Side-chain swaps in a minibinder against a Bacillales S33 domain protein

A helical surface made largely of glycine, alanine and other nonpolar residues gives a binder few charges or hydrogen-bonding groups to recognize. That is the problem at this site on a serine aminopeptidase S33 domain-containing protein from Bacillales, where a helical stretch near the N-terminus lies beside another from much later in the chain. The binder is a three-helix miniprotein of 63 residues. Every structure and every effect on binding described here is computed, and none is measured.

Target sequence: MGNRTKRWLTATGIVTGISAAVGSAIGLLATNRLMYMKKKEDDVILQREISAKRFDEGWYNAVRKSERWVDSPNGYRLKAVLLEPLDTNHYVVISHGVTENKINSVKYARVFERLGFNSVIYDHRRHGDSEGRTTSFGHYEKTDLGAIMDELRGYAGKHAIIGVHGESMGAATALLYAGSVGDEADFYIADCPFSDFTEQVLHILRRSTPLRTGFAIRLANVFLKVRDGYTLDLVSPRQSVVNIRRPVLFIHSLEDDFILPAMTKELYELKPEPKSIRLFEKGAHAQSYNENAEEYEQAIRSFLHEHGLLPNDAEDRPGIA

Starting binder: MDIDKMSFDELMQIVMDFLADPLNPQNRKNMKEFLLWFAKKAFGDDPELYEFLKKYIEKTFGS

Here is the predicted structure of the unmutated complex.
């Protein structure tokens, strides 16, 4: 082998090796940020909600409640809390956003109490008191929600009105459940969902770097499949909403630059009737209720009224023969 | 080396050690073993593709 040929083979081997190592670093970093996204501390969440007067400790300590472990078909347990301030068998299951926990859901439970519902709050996999190793932005969470819904329907009975409310990742989870997993809810409220997780990741990457984002996505998918057993394309609420026959209320704030309101508008257009949409002018990502509390509750009330889903006083008097 | 048991930090250290000194024989060996493990995990269900990648990785890292 000539000396020139040996030098070319050595140089090619070094360049290829460095390229493979850079790709590996990118793939590991990207997938680690998705799978193990840094969560807010539980005590920080609680103090935030107390300070904002969205969590009333007196009410929470006094309300009739029961804690449950729910077995997920994904091989771990989920912590759920039934909040039962009312004598009714009607419930809303409340699905929190990524990096949050079930304490962030208590503000919504208070809204649904005023509307005639008890609530189930729960922690997503890898959040709060629930088990599970990774976050999958709706992929595994959709069947986790399915397990919650199946147990609740059995507990509440076939005639109970059951809804699902979701915020951010919780909204995406609700839509993925409704369109591809199960049909135990009578209505859905999806607050600030992404319409497609690949496009959401691209949106964040385009804001963060001028680099070619298509290659980074392909690399992340290969590593995500190896490390967590799925790819981003499987997390696509816009493919699911076309299958949802139950009423859905879509909510978004026009100021949201993390998950663009256009994503919720896309979901609304694709969802067949019955459907409603409410867009608020104020609020950053996931702040629609926090910035518009009265209008938010009224939008839900109007939606439920329109579809005959508000409980009535006759159903609140059990034992009347 | 048992790559199946490695944490993220340990895997990243293999990659970063190689990038810092790609001619170091131990860094090359570690990077090769990582890439062979990854190729099997990602493409092991396609024997023709896996064997091609295995040969390519072995050639790239000099044995």
């Amino acid at each position: 082998m000539g000396n020139r040929t040996k030098r070319w083979l050595t140089a090619t081997g070094i360049v290829t090796g460095i390229s493979a190592a850079v790709g590996s670093a990118i793939g590991l970093l990207a997938t680690n940020r998705l799978m193990y996204m840094k969560k807010k501390e539980d005590d920080v969440i609680l103090q935030r909600e107390i300070s904002a007067k969205r969590f009333d400790e007196g009410w929470y300590n006094a309300v009739r409640k029961s804690e449950r472990w729910v077995d997920s078909p994904n091989g771990y347990r989920l912590k759920a809390v039934l909040l039962e301030p009312l004598d009714t068998n009607h419930y809303v299951v409340i699905s929190h956003g990524v990096t949050e926990n079930k304490i962030n859901s208590v503000k919504y439970a208070r809204v649904f109490e005023r509307l005639g519902f008890n609530s189930v709050i729960y922690d997503h996999r890898r959040h709060g008191d629930s088990e599970g190793r990774t976050t999958s932005f709706g992929h595994y969470e959709k069947t986790d929600l399915g397990a919650i819904m199946d147990e609740l329907r059995g507990y509440a009975g076939k005639h109970a009105i059951i809804g699902v409310h979701g915020e951010s990742m919780g909204a995406a989870t609700a839509l993925l459940y409704a369109g591809s997993v199960g049909d135990e809810a009578d209505f859905y409220i999806a607050d600030c969902p992404f319409s497609d997780f690949t496009e959401q990741v691209l949106h964040i990457l385009r804001r963060s770097t001028p680099l070619r984002t298509g290659f980074a996505i392909r690399l992340a998918n290969v590593f995500l499949k190896v490390r967590d057993g799925y790819t981003l394309d499987l997390v696509s609420p816009r493919q699911s909403v076309v299958n949802i026959r139950r009423p859905v209320l879509f909510i978004h704030s026009l100021e949201d630059d993390f998950i663009l309101p256009a994503m919720t508008k896309e979901l609304y257009e694709l969802k067949p009737e019955p459907k409603s949409i409410r867009l608020f002018e104020k609020g950053a990502h996931a702040q629609s209720y926090n910035e518009n509390a009265e209008e938010y509750e009224q939008a839900i009330r109007s939606f439920l009224h329109e579809h005959g889903l508000l409980p009535n006083d006759a159903e609140d008097r059990p034992g009347i023969a | 080396m048992d790559i199946d048991k490695m944490s993220f930090d340990e895997l990243m250290q293999i990659v970063m050690d190689f990038l810092a000194d790609p001619l170091n024989p131990q860094n090359r060996k570690n990077m090769k073993e990582f890439l062979l493990w990854f190729a099997k995990k990602a493409f092991g269900d396609d024997p023709e593709l896996y064997e091609f990648l295995k040969k390519y990785i072995e050639k790239t890292f000099g044995s």

At the start, binder helix 1 runs along the target from G17 to N32. Helix 2 spans both stretches, touching target A20, A21 and S24 on one and V222, F223 and V226 on the other, while helix 3 meets target G13, T16 and G17. Each round makes one swap in the incumbent, the best design so far, and the swap is carried forward only if the variant ranks higher.

Round 1 makes F18->Y in helix 1, which is predicted to give a better binder. The phenylalanine lies against target G17, I18 and A21, and the tyrosine covers the same residues. Glycine and alanine leave a shallow patch that suits a flat ring, but the unchanged contacts do not explain what the hydroxyl adds. The Y18 variant becomes the incumbent.

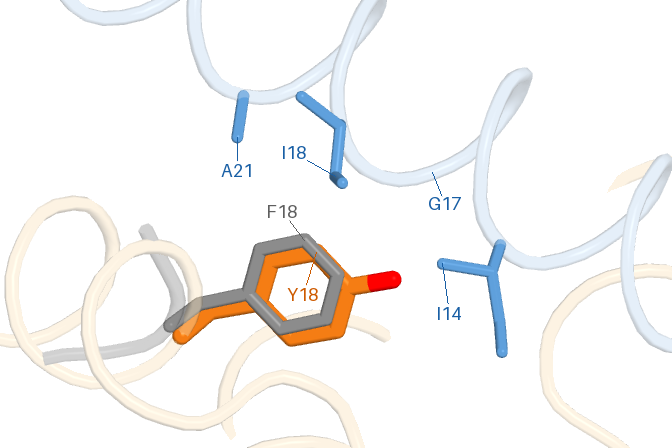
F18->Y, with the old side chain in gray, the new one in orange and target I14, G17, I18 and A21 in blue. These views use one predicted model apiece and draw its polar contacts as dashes; a bond that most other predictions lack is treated as absent in the text.

With L11->K in round 2, the binder is expected to hold the target far less avidly. L11, in helix 1, rests against target L28, and with lysine there the binder has no reliable placement. The likely cost is a charged amine pushed into a contact between two leucines, where it would shed water without gaining a partner. L11 stays.

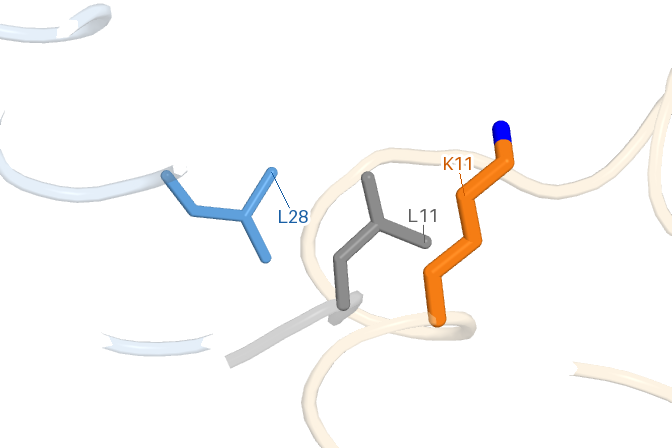
L11->K beside target L28.

Under F38->Q in round 3, predicted affinity drops sharply. F38 projects from helix 2 into the nonpolar cluster of target V222, F223 and V226, whereas the glutamine variant settles into no clear binding mode. An amide needs hydrogen bonds that these side chains cannot supply, which probably accounts for the loss. The incumbent is unchanged.

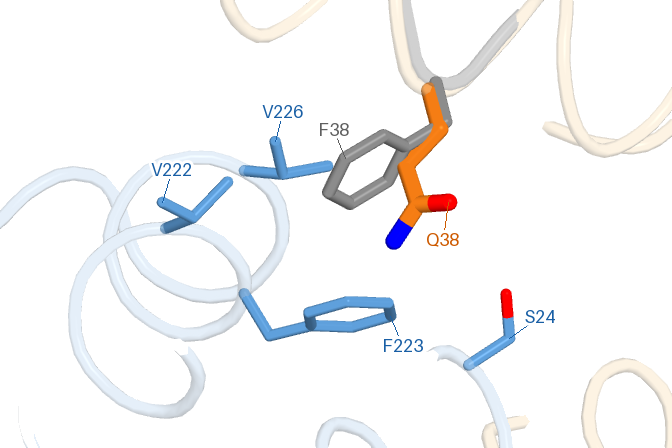
F38->Q laid onto the earlier design's pose, with target S24, V222, F223 and V226.

Round 4 tries F38->H, and the computed call is far worse. Histidine keeps an aromatic ring at the position facing target V222, F223 and V226, yet the complex cannot be modelled with confidence. Its ring nitrogens make it much more polar than phenylalanine, so this round and the previous one suggest that the patch tolerates polar groups poorly. The swap is dropped.

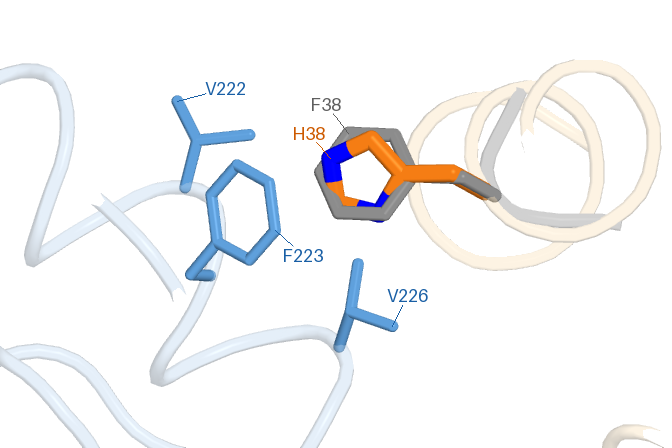
F38->H laid onto the earlier design's pose, with target V222, F223 and V226.

If the binder acquires K41->R, as in round 5, the modelled complex is about as stable as before. The lysine in helix 2 leans on target V226. Arginine keeps that contact and adds a hydrogen bond to the backbone of the same residue. Such a bond may do little more than replace one with water, which would explain the lack of a net gain. The incumbent keeps K41.

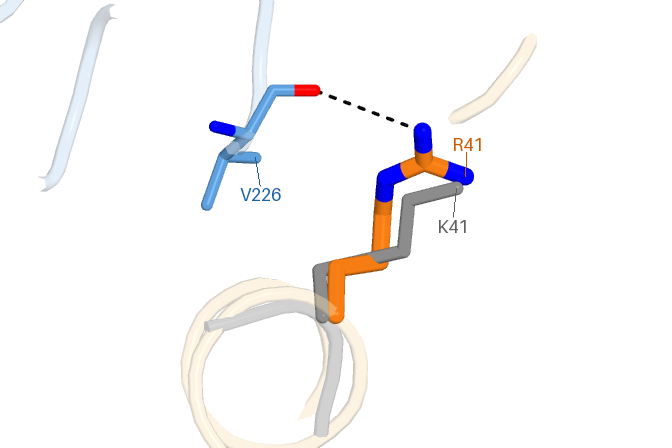
K41->R beside target V226.

Round 6 makes F34->L in helix 2, which is predicted to give a much worse binder. The phenylalanine sits against target S24, and the leucine variant has no dependable position on the target. Both side chains are nonpolar, so hydrophobicity alone seems insufficient here. The reach and flat face of the ring may be needed to fill the space over a small serine. F34 is retained.

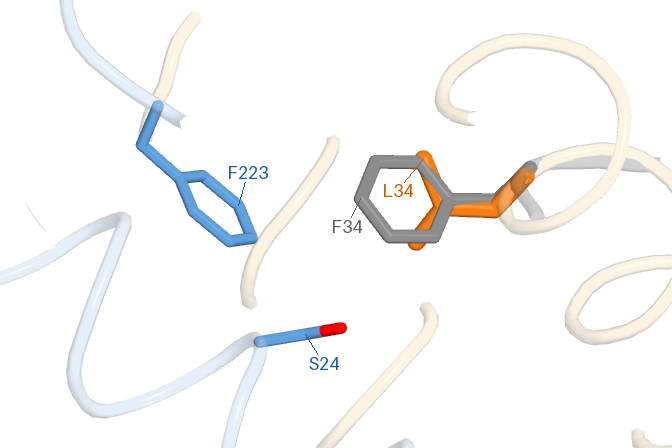
F34->L laid onto the earlier design's pose, with target S24 and F223.

With A42->V in round 7, the binder is expected to bind much less tightly. A42, in helix 2, only grazes target V222 and V226, and with valine the arrangement of the two chains becomes uncertain. A light contact need not mean spare room. The branched side chain may crowd the interface or strain its own helix, since valine favors helices less than alanine does. A42 stays.

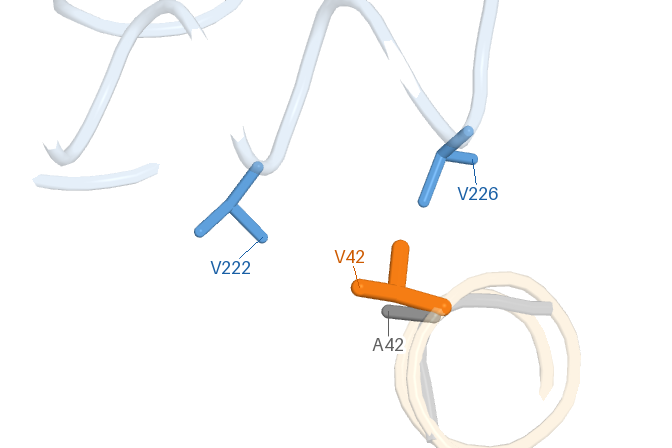
A42->V laid onto the earlier design's pose, with target V222 and V226.

Under F8->V in round 8, computed affinity goes down. F8, in helix 1, covers target L28, L29 and N32. Valine still reaches N32 and also touches target R227, but it loses both leucines. The binder remains docked, and the decline plausibly comes from giving up nonpolar packing that the shorter side chain cannot replace. The incumbent keeps F8.

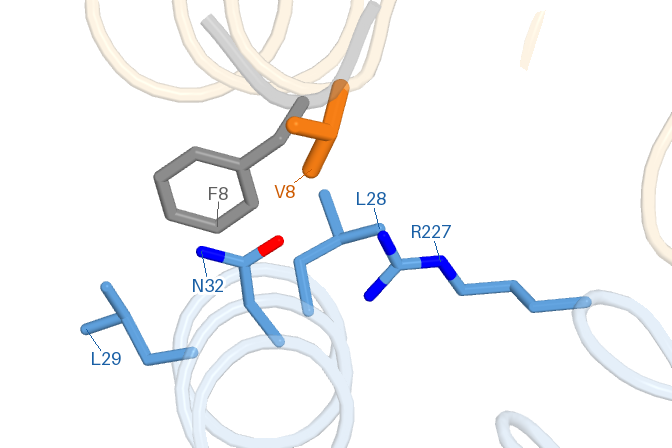
F8->V with target L28, L29, N32 and R227.

Round 9 tries Y18->Q, and the prediction is far worse. The tyrosine ring lies across target G17, I18 and A21, while the glutamine variant yields no trustworthy complex. Phenylalanine and tyrosine both support docking, so the position appears to depend on a broad aromatic face, for which a flexible chain with a polar tip is a poor substitute. Y18 remains.

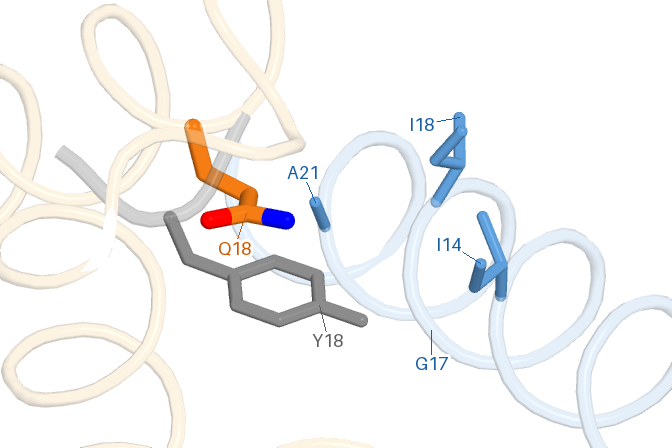
Y18->Q with target I14, G17, I18 and A21.

When the binder takes M31->Q in round 10, the complex is predicted to be much less stable. M31, in helix 2, presses on target A21, and after the swap the binder cannot be placed with any certainty. The two side chains are similar in length, which points to polarity as the cause: a thioether is easily buried against an alanine methyl group, and an amide is not. M31 is kept.

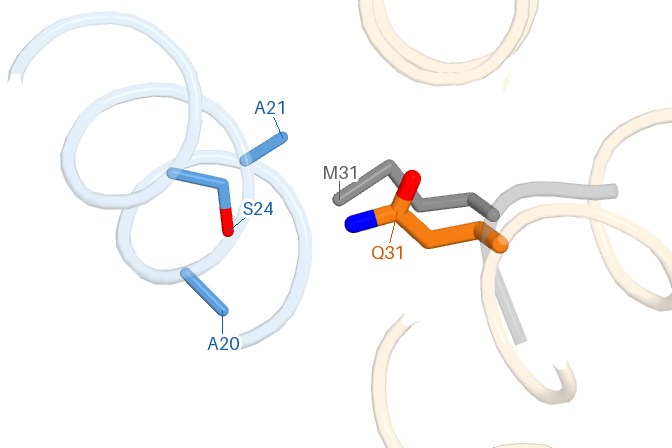
M31->Q with target A20, A21 and S24.

Round 11 makes F61->L in helix 3, which is computed to give a worse binder. In the incumbent, F61 only brushes target G17, and leucine does the same, so the target contacts do not explain the decline. The ring may help pack the binder's own helices, though that is a guess. The swap is not carried forward.

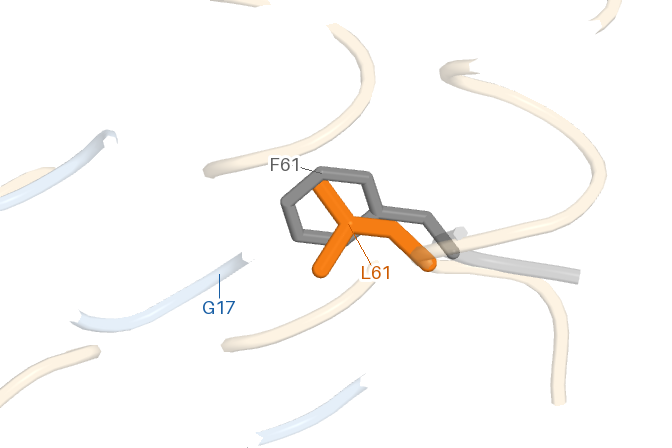
F61->L beside target G17.

With F61->Y in round 12, the binder is expected to engage the target far less avidly. The light touch on target G17 gives way to a complex with no well-defined geometry. Tyrosine adds only a hydroxyl, which may lack room or a hydrogen-bonding partner here. The same chemical change helps at binder position 18, so its value evidently depends on the surroundings. F61 stays.

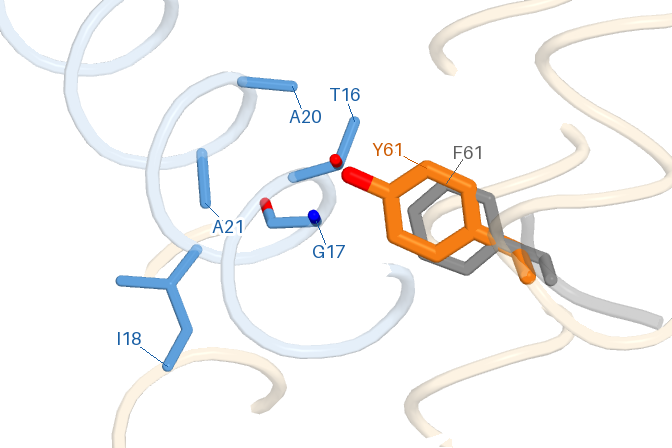
F61->Y laid onto the earlier design's pose, with target T16, G17, I18, A20 and A21.

Under P22->R in round 13, modelled affinity falls steeply. P22 sits in the loop after helix 1 and, in the incumbent, makes only marginal contact with target I18. The arginine variant does not dock convincingly. Proline may hold the loop in shape, and arginine also brings a charge toward a nonpolar surface, but this swap cannot separate the two effects. P22 is retained.

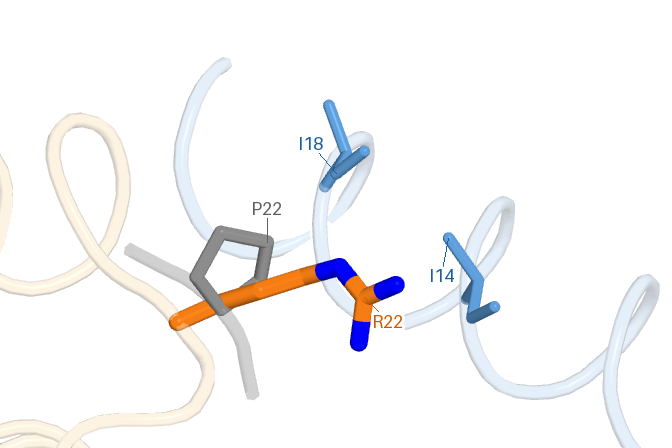
P22->R with target I14 and I18.

Round 14 tries F61->R, and the computed call is worse. Phenylalanine skims target G17, whereas arginine leaves the binder's placement in doubt. An aliphatic chain, a hydroxylated ring and a charged chain all rank below phenylalanine, which suggests that both its shape and its nonpolar character matter, despite how little target it touches. The incumbent stands.

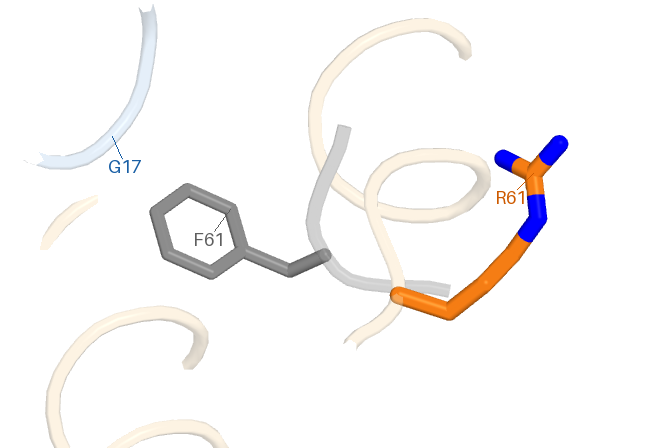
F61->R beside target G17.

If the binder acquires F38->V, as in round 15, the predicted complex is far more stable. Phenylalanine touches target V222, F223 and V226, and valine touches only F223, but new contacts appear elsewhere. Binder F34 now meets target F223, the backbone of binder A42 hydrogen-bonds to target K225, and binder P22 rests on target I14. A reasonable inference is that a smaller side chain lets helix 2 seat more closely, provided it is nonpolar, as glutamine and histidine are not. The incumbent now carries F18->Y/F38->V.

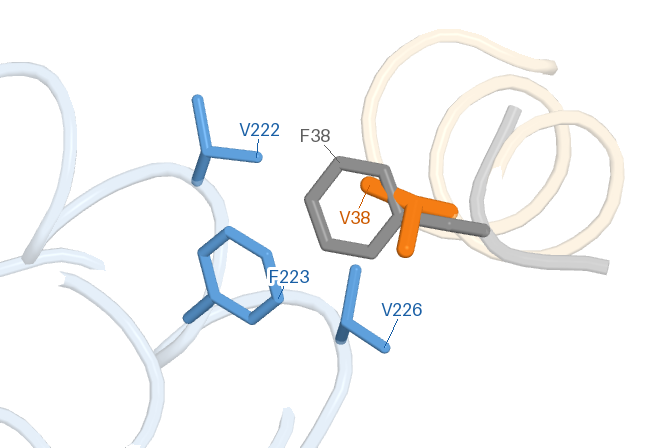
F38->V with target V222, F223 and V226.

Round 16 makes Y56->L in helix 3, which is predicted to give a better binder. The tyrosine lies against target T16, while leucine has no consistent contact with the target, and binder P22 also loses its contact with target I14. These losses do not explain the gain. Leucine may suit the helix or the binder's own core better. The swap is kept.

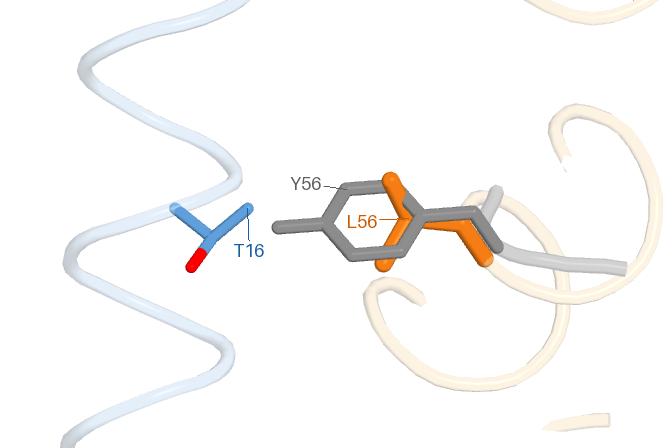
Y56->L beside target T16.

The best design overall is F18->Y/F38->V/Y56->L. Its predicted binding ranks far above that of the start, and its interface is modelled with confidence. In this complex, binder F43 also lies against target V222, and binder D45 forms a salt bridge with target K225.

Final binder: MDIDKMSFDELMQIVMDYLADPLNPQNRKNMKEFLLWVAKKAFGDDPELYEFLKKLIEKTFGS

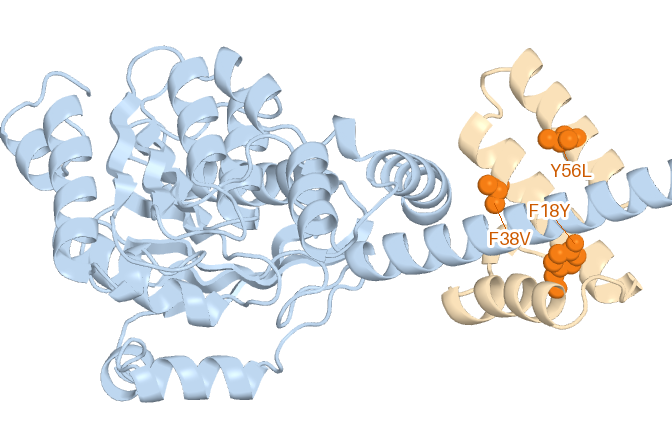
The whole final complex, with the target in pale blue, the binder in pale orange and the side chains that differ from the start as orange spheres.

Against this target, the predictions favor a nonpolar face with side chains sized to their sites. Along the target's N-terminal stretch, they favor binder F8 over L28 and L29, binder L11 against L28 and binder M31 against A21. Flat rings suit the small target residues, with binder Y18 over G17 and A21 and binder F34 over S24. Binder M12, V15, L19, L23, L35, W37 and T60 also line the interface, though none is varied here.

At the later stretch, the predictions favor compact side chains, with binder V38 against target F223 and alanine at binder position 42, while lysine and arginine serve about equally at 41. They also prefer binder P22, L56 and F61, although these touch little or none of the target. The changes to avoid are polar or charged side chains at binder positions 11, 31 and 38, loss of the ring at 8, 18, 34 or 61, a hydroxyl on the ring at 61, arginine at 22 and added bulk at 42.